# Editing a nanobody against glycosyltransferase 8 domain-containing protein 2

The nanobody covers a largely helical surface of glycosyltransferase 8 domain-containing protein 2, where aliphatic and aromatic side chains lie beside charged and polar ones.

Target sequence: MNQMKDVHPLNFVRFYLPLLIHQHEKVIYLDDDVIVQGDIQELYDTTLALGHAAAFSDDCDLPSAQDNNRIVGLQNTYMGYLDYRKKTIKDLGISPSTCSFNPGVIVANMTEWKHQRITKQLEKWMQKNVEENLYSSSLGGGVATSPMLIVFHGKYSTINPLWHIRHLGK

Starting nanobody: QVQLVETGGGLVQPGGSLRLSCTASGFTVSTIPMTWYRQAPGKQRELVAVILGSVNITNYTDSVRGRFTISRDNTKNMVYLQMNSLKPEDTAVYYCNVLGRNSWGQGTQVTVSS

Predicted complex (target, then binder):
């Protein structure tokens, strides 16, 4: 069955940025529950390393569980939220304790995104999940979040963590 | 320029069927997520169905799941909504759109009435 339950289509807009925005080389994507409290130009000015199509926040030094990730769009995510009981996930060769990033805030290079065919890669992982159930909400993964973690692993630039703490949140 | 034209609406009795069509020009429907939304009088526009880009993954709002089917014909650059077992609460103007786009066509009126 080629159908995903409980999928709101706006969760996937970030997969298709180059197809939606034609005339800009650099784009900021924000989830609809992110609150920007600072100068968004500073976020826009994030430097992307050569060959990186996007920047994310990956600050695993965020406040402890008693602070409960008070800035939801800035919560760290570990690769272990994927279903490591599945061979497809194990074969990634990435430790489940590896820090990942928050895909709810993206500074994206549209030229590099198209060059690397990021959208096609994301779609392939979505299809694999429909077929194999690789990341379910019961394990903390999401149908939109988890393809991002896999495709961009080791290939993203970092948003300034101080900006992350003070300027983005719910 | 992106253009989307909805057709196939009409008056139908409860339990009946209609097939809505969306003709696209200025882009290829097979490469980007396509949606159907509907808006009843006095209500906010709501998502009905989505078909994702090149992978043909579909989803539906709960009230139409099992009754409506979104599909596309890439050779004709068209998107369809097959609507079966229609109910009075399905009465609305139906709109086709590209996911995330905030520009809407005229839509097509569906009226389910005895």
């Amino acid at each position: 069955m080629n159908q995903m339950k409980d999928v709101h289509p706006l969760n996937f807009v970030r997969f298709y940025l180059p197809l939606l925005i034609h005339q800009h080389e650099k784009v900021i994507y924000l989830d609809d529950d992110v609150i920007v409290q600072g100068d968004i130009q500073e976020l826009y000015d994030t430097t992307l390393a050569l060959g990186h199509a996007a920047a994310f926040s990956d600050d695993c030094d965020l406040p402890s569980a008693q602070d409960n990730n008070r800035i939801v769009g800035l919560q760290n995510t570990y690769m272990g939220y994927l279903d490591y009981r599945k061979k497809t996930i194990k074969d990634l060769g990435i430790s489940p304790s590896t820090c990942s990033f928050n895909p709810g805030v993206i500074v994206a290079n549209m030229t590099e995104w198209k060059h690397q065919r990021i959208t096609k890669q994301l779609e392939k992982w979505m299809q694999k999940n429909v077929e194999e159930n690789l990341y379910s909400s019961s394990l903390g993964g999401g149908v939109a979040t988890s393809p991002m973690l896999i495709v961009f692993h080791g290939k993203y630039s970092t948003i300034n963590p101080l900006w992350h703490i003070r300027h983005l949140g719910k | 320029q992106v253009q989307l034209v909805e057709t196939g609406g009409g008056l139908v009795q409860p339990g009946g069927s209609l097939r809505l069509s969306c003709t696209a020009s200025g882009f290829t429907v097979s490469t980007i997520p396509m949606t159907w939304y509907r808006q009843a009088p006095g209500k906010q526009r709501e998502l009905v169905a989505v078909i994702l880009g090149s992978v043909n993954i579909t989803n539906y709002t709960d009230s139409v799941r099992g009754r409506f089917t979104i599909s596309r014909d890439n050779t004709k650059n068209m998107v369809y909504l097959q609507m079966n077992s229609l109910k009075p609460e399905d009465t609305a103007v139906y709109y086709c759109n590209v996911l995330g786009r905030n520009s809407w066509g005229q839509g097509t009126q569906v009226t389910v009435s005895s």

All structures and outcomes here come from computational prediction, not from measurement. Residues are numbered sequentially along each chain, without an antibody numbering scheme. Every edit is in the binder, and each mutant is compared with the parent sequence, the best design so far.

## Val50 to Phe, Leu52 to Phe, Thr58 to Arg and Leu99 to Tyr

In CDR2, Val50 touches target Pro9, Leu52 meets Met126, and Thr58 pairs backbones with Asn2 and Met4. In CDR3, Leu99 covers target Pro9, Leu10 and Val13. Enlarging all four is predicted to be very harmful. No reliable pose emerges, perhaps through crowding, but no single edit can be blamed.

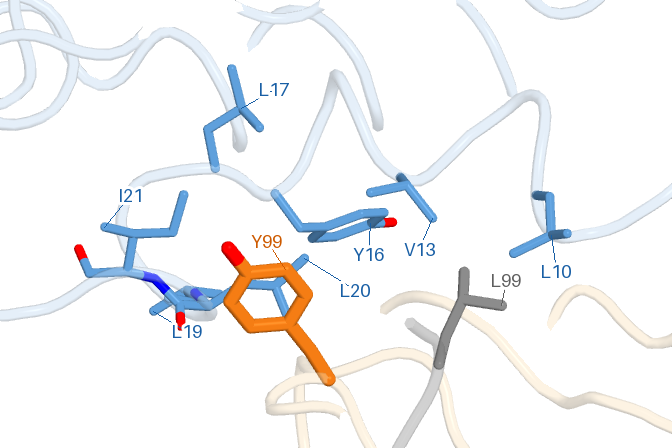
Leu99 to Tyr overlaid on the parent pose, with the old side chain gray, the new one orange, and target residues including Leu10 and Val13 blue. Only one of the repeated predictions is pictured each time, with dashes for its possible hydrogen bonds; the text follows the consensus of the predictions, so the two can differ.

## Asn56 to Thr

Asn56 in CDR2 only grazes target Asn2. With threonine, the mutant is predicted to bind more weakly. Its placement is uncertain, which so marginal a contact does not explain.

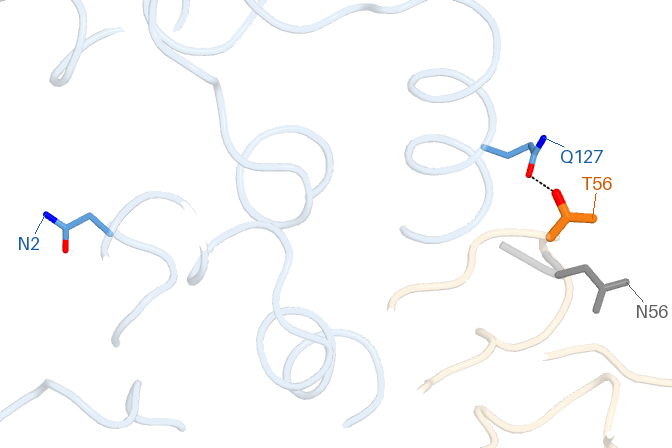
Asn56 to Thr, with target Asn2 and Gln127.

## Asn59 to Phe

Asn59 in CDR2 hydrogen-bonds to the target backbone at Met4 and Val7. Phenylalanine is predicted to be helpful and joins the parent sequence. Its ring lies against target Met4, Val7, Pro9 and Phe12, although binder Leu99 leaves Pro9. Burying this nonpolar patch probably outweighs the lost hydrogen bonds.

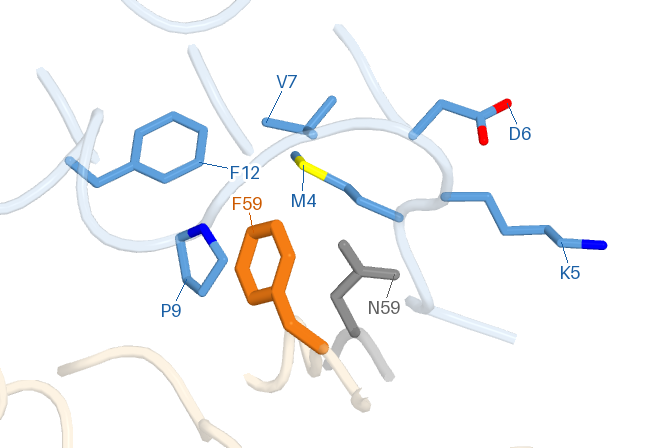
Asn59 to Phe, with target Met4, Val7, Pro9 and Phe12.

## Ser54 to Val

Ser54 in CDR2 hydrogen-bonds to target Lys120 and Glu123. Weaker binding is predicted with valine. Only the backbone bond to Glu123 survives, suggesting that this charged spot favors a hydroxyl.

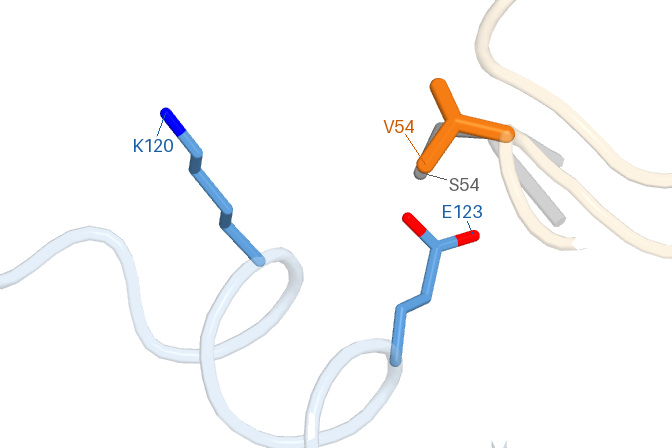
Ser54 to Val, with target Lys120 and Glu123.

## Ile32 to Val, Val55 to Ser, Phe59 to Asn and Leu99 to Ala

Ile32 in CDR1 contacts target Leu19 and Leu20, and Val55 in CDR2 rests on target Glu123. Binder Phe59 covers the patch around Pro9, while Leu99 meets target Leu10 and Val13. This mutant is predicted to bind far more weakly. It finds no dependable pose, plausibly because every edit removes nonpolar surface.

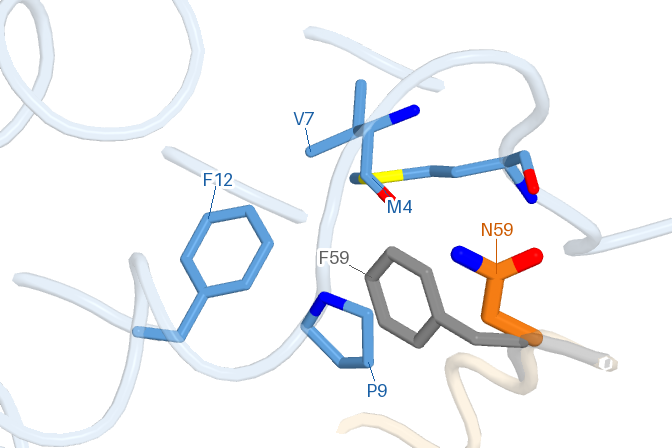
Phe59 to Asn overlaid on the parent pose, with target Met4, Val7, Pro9 and Phe12.

## Thr31 to Ser

Thr31 in CDR1 brushes target Tyr16 and Leu19. The edit is predicted to be harmless, but is not kept. Serine still skims Leu19, so the missing methyl group seems to matter little.

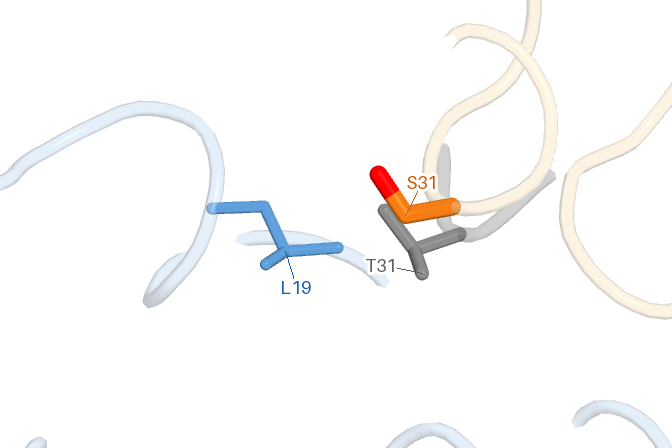
Thr31 to Ser, with target Leu19.

## Val55 to Leu

Binder Val55 sits against target Glu123. Leucine is predicted to be very harmful. The complex becomes poorly defined; a longer side chain may not fit, or the loop may need valine's branching near the backbone.

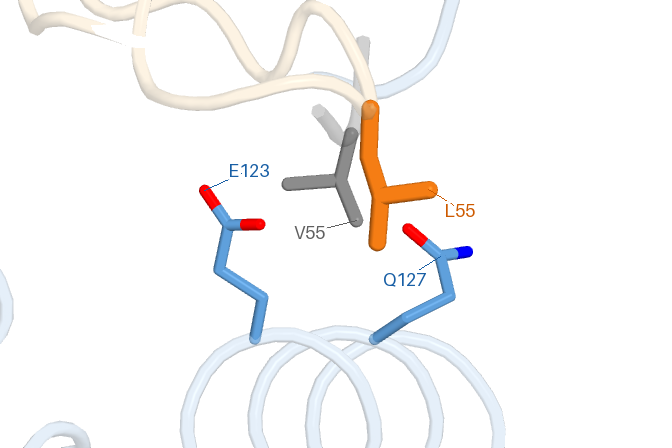
Val55 to Leu, with target Glu123 and Gln127.

## Ser54 to Thr

The hydroxyl of binder Ser54 reaches target Lys120 and Glu123. Threonine leaves predicted binding about the same, and serine stays. The new residue loses Lys120 but keeps its bonds to Glu123 and presses against it. Set beside valine, this points to the hydroxyl bond with Glu123 as the useful one.

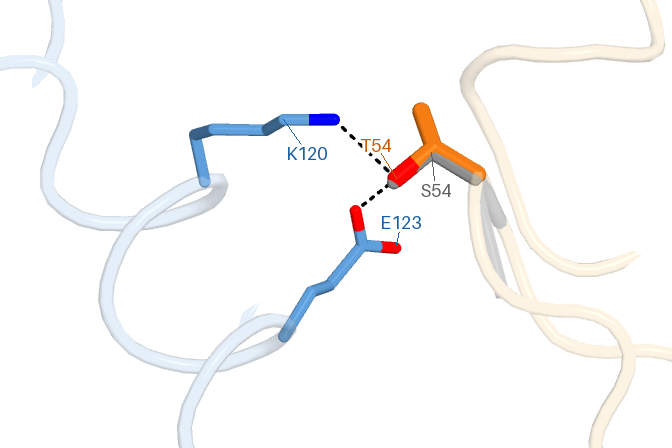
Ser54 to Thr, with target Lys120 and Glu123.

## Phe59 to Trp

Binder Phe59 contacts target Met4, Val7, Pro9 and Phe12. Tryptophan is predicted to be harmless, and is not adopted. It touches Met4 and Pro9 and hydrogen-bonds to the Val7 backbone, while binder Leu52 gains Met4 and binder Leu99 regains Pro9. Either aromatic ring appears to suit the patch.

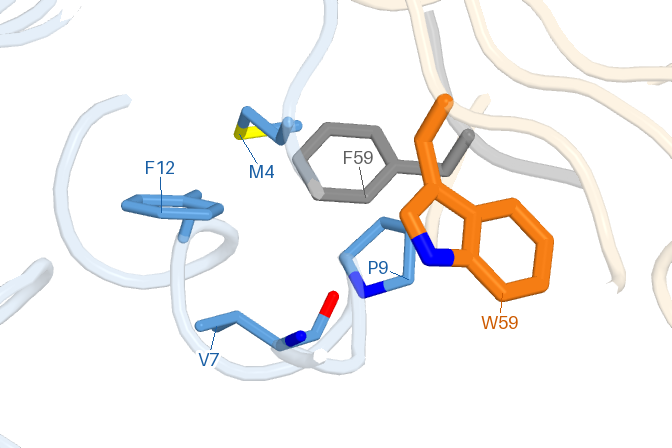
Phe59 to Trp, with target Met4, Val7, Pro9 and Phe12.

## Val55 to Ser

Binder Val55, which leans on target Glu123, now becomes serine on its own. Much weaker binding is predicted, with no trustworthy pose. Since both a larger nonpolar residue and a smaller polar one fare badly, valine's particular shape probably matters.

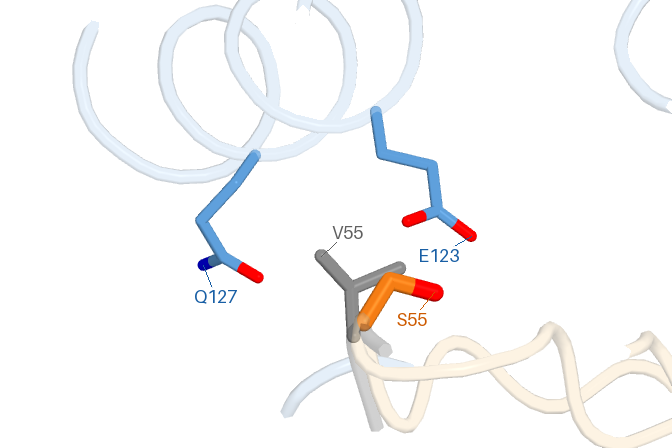
Val55 to Ser overlaid on the parent pose, with target Glu123 and Gln127.

## Ile57 to Phe

Ile57 in CDR2 lies against target Met4, Met126 and Val130. The mutant is predicted to bind more weakly. The ring adds target Asn2 and Gln127, but binder Thr58 loses its backbone bond to Met4. The extra bulk may pry the backbones apart.

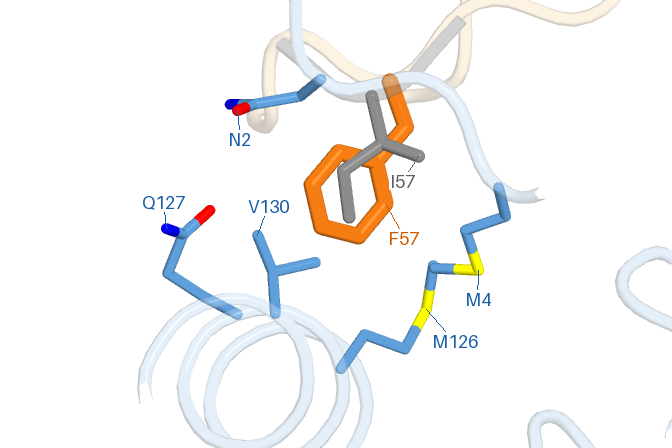
Ile57 to Phe, with target Asn2, Met4, Met126, Gln127 and Val130.

## Thr58 to Tyr

Binder Thr58 pairs backbones with target Asn2 and Met4. Tyrosine makes little predicted difference, so the parent sequence stands. The pairing persists, as might be expected of main-chain bonds. Target Asn2 gains contact with the ring and a bond to the backbone of binder Asn56, perhaps offset by Phe59 losing target Val7.

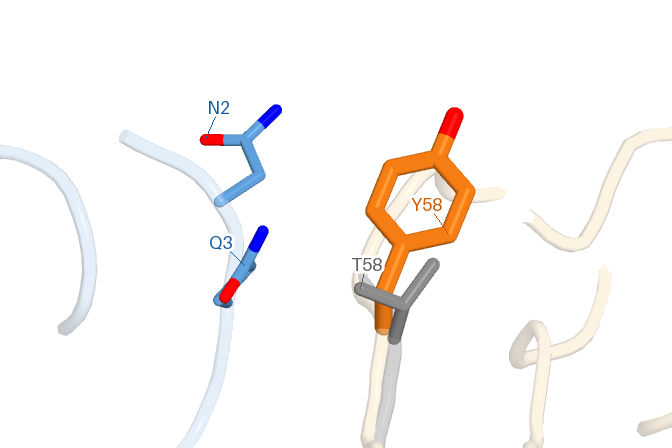
Thr58 to Tyr, with target Asn2 and Gln3.

## Thr31 to Asp, Pro33 to Leu, Ile57 to Val and Gly100 to Leu

In CDR1, Thr31 grazes target Tyr16 and Leu19, and Pro33 rests on Tyr16. Ile57 meets target Met4, Met126 and Val130, while Gly100 in CDR3 hardly reaches target Val13. Together the edits are predicted to be helpful, and all four are carried forward.

The binder shifts. Leu33 spans target Pro9, Phe12 and Tyr16; Leu100 covers target Leu10 and Val13; Val57 meets target Met126, Gln127 and Val130; and Asp31 stays peripheral. Target Tyr16 gains contact with binder Ile32 and a bond to the backbone of binder Gly53, and Leu52 reaches target Phe12. In exchange, binder Ile32, Ser54 and Thr58 lose their links to Leu20, Lys120 and Asn2, respectively. Broader nonpolar coverage is a likely reason for the gain, though no edit is isolated.

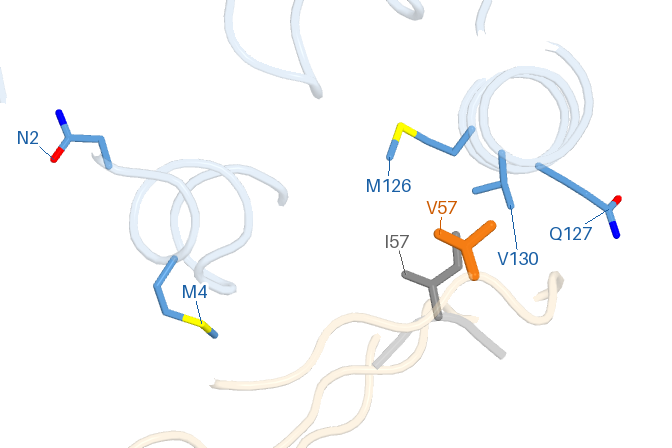
Ile57 to Val, with target Met4, Met126, Gln127 and Val130.

## Leu52 to Pro

Binder Leu52 bridges target Phe12 and Met126. Proline is predicted to be very harmful. It keeps only Met126, binder Gly53 loses its bond to Tyr16, and Phe59 trades target Phe12 for Val130. Proline's short reach or constrained backbone may unsettle the loop.

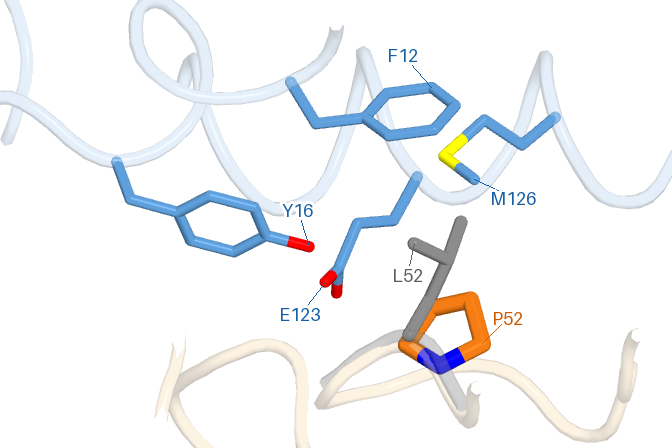
Leu52 to Pro, with target Phe12, Tyr16, Glu123 and Met126.

## Thr58 to Ala

In the shifted pose, binder Thr58 has no persistent target contact. The alanine mutant is predicted to bind more tightly and becomes the parent sequence. Alanine makes no lasting contact either. Binder Leu100 leaves target Leu10 and takes over Leu20 from binder Leu99, but these contacts do not clearly explain the gain.

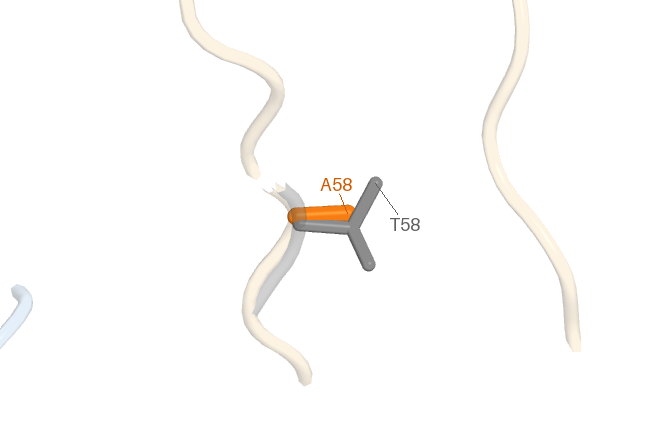
Thr58 to Ala, with no target residue near enough to draw.

## Leu52 to Gly

This edit removes the binder side chain that spans target Phe12 and Met126. Binding is predicted to be far weaker. Glycine only skims target Glu123 and Met126, and binder Val57 loses Met126. As with proline, Gly53 loses target Tyr16 and Phe59 loses target Phe12, suggesting that leucine's bulk organizes its neighbors.

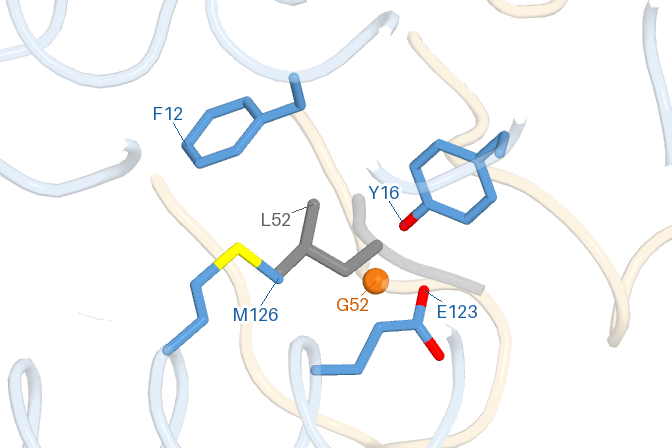
Leu52 to Gly, with target Phe12, Tyr16, Glu123 and Met126.

## Leu33 to Pro, Phe59 to Asn, Leu99 to Ala and Leu100 to Gly

These binder leucines together cover target Pro9, Phe12, Val13, Tyr16 and Leu20, while Phe59 meets target Val7, Phe12 and Met126. The combination is predicted to be very harmful. The pose moves, leaving Pro33 on target Tyr16, Asn59 on target Pro9, and Ala99 and Gly100 just brushing target Leu20. The collective loss of hydrophobic packing is the probable cause.

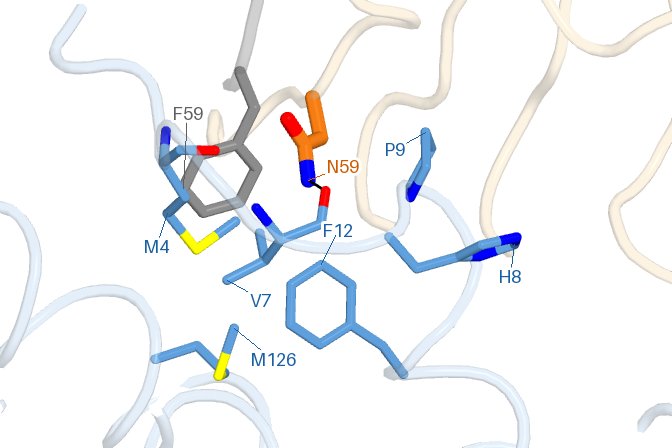
Phe59 to Asn, with target Val7, Pro9, Phe12 and Met126.

## What this target wants from a binder

The best design is the Thr58 to Ala mutant, which also carries Asp31, Leu33, Val57, Phe59 and Leu100. It is predicted to bind far more tightly than the starting nanobody, with a confidently modelled interface.

Final sequence: QVQLVETGGGLVQPGGSLRLSCTASGFTVSDILMTWYRQAPGKQRELVAVILGSVNVAFYTDSVRGRFTISRDNTKNMVYLQMNSLKPEDTAVYYCNVLLRNSWGQGTQVTVSS

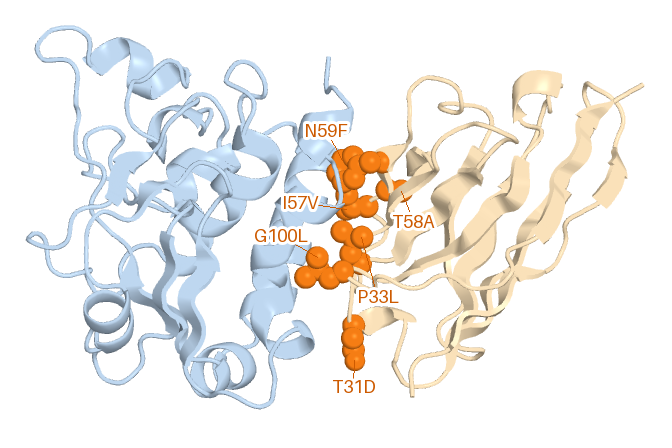
The final complex, with the target pale blue, the binder pale orange, and side chains that differ from the start as orange spheres.

The predictions favor broad hydrophobic cover of the target helix from Pro9 to Leu20, supplied by binder Ile32, Leu33, Leu99 and Leu100, with Thr35, Leu47 and Val50 also meeting target Pro9. In CDR2, they favor an aromatic ring at 59 and a leucine at 52 bridging target Phe12 and Met126. Beside target Glu123 they prefer a hydroxyl at binder position 54 and valine at 55, with a compact aliphatic residue at 57 facing target Met126 and Val130. Binder positions 31 and 58 are more tolerant, although alanine is preferred to threonine at 58 in the final pose.

The predictions disfavor proline or glycine at 52, valine at 54, leucine or serine at 55, threonine at 56, phenylalanine at 57, and stripping several nonpolar side chains from the interface at once.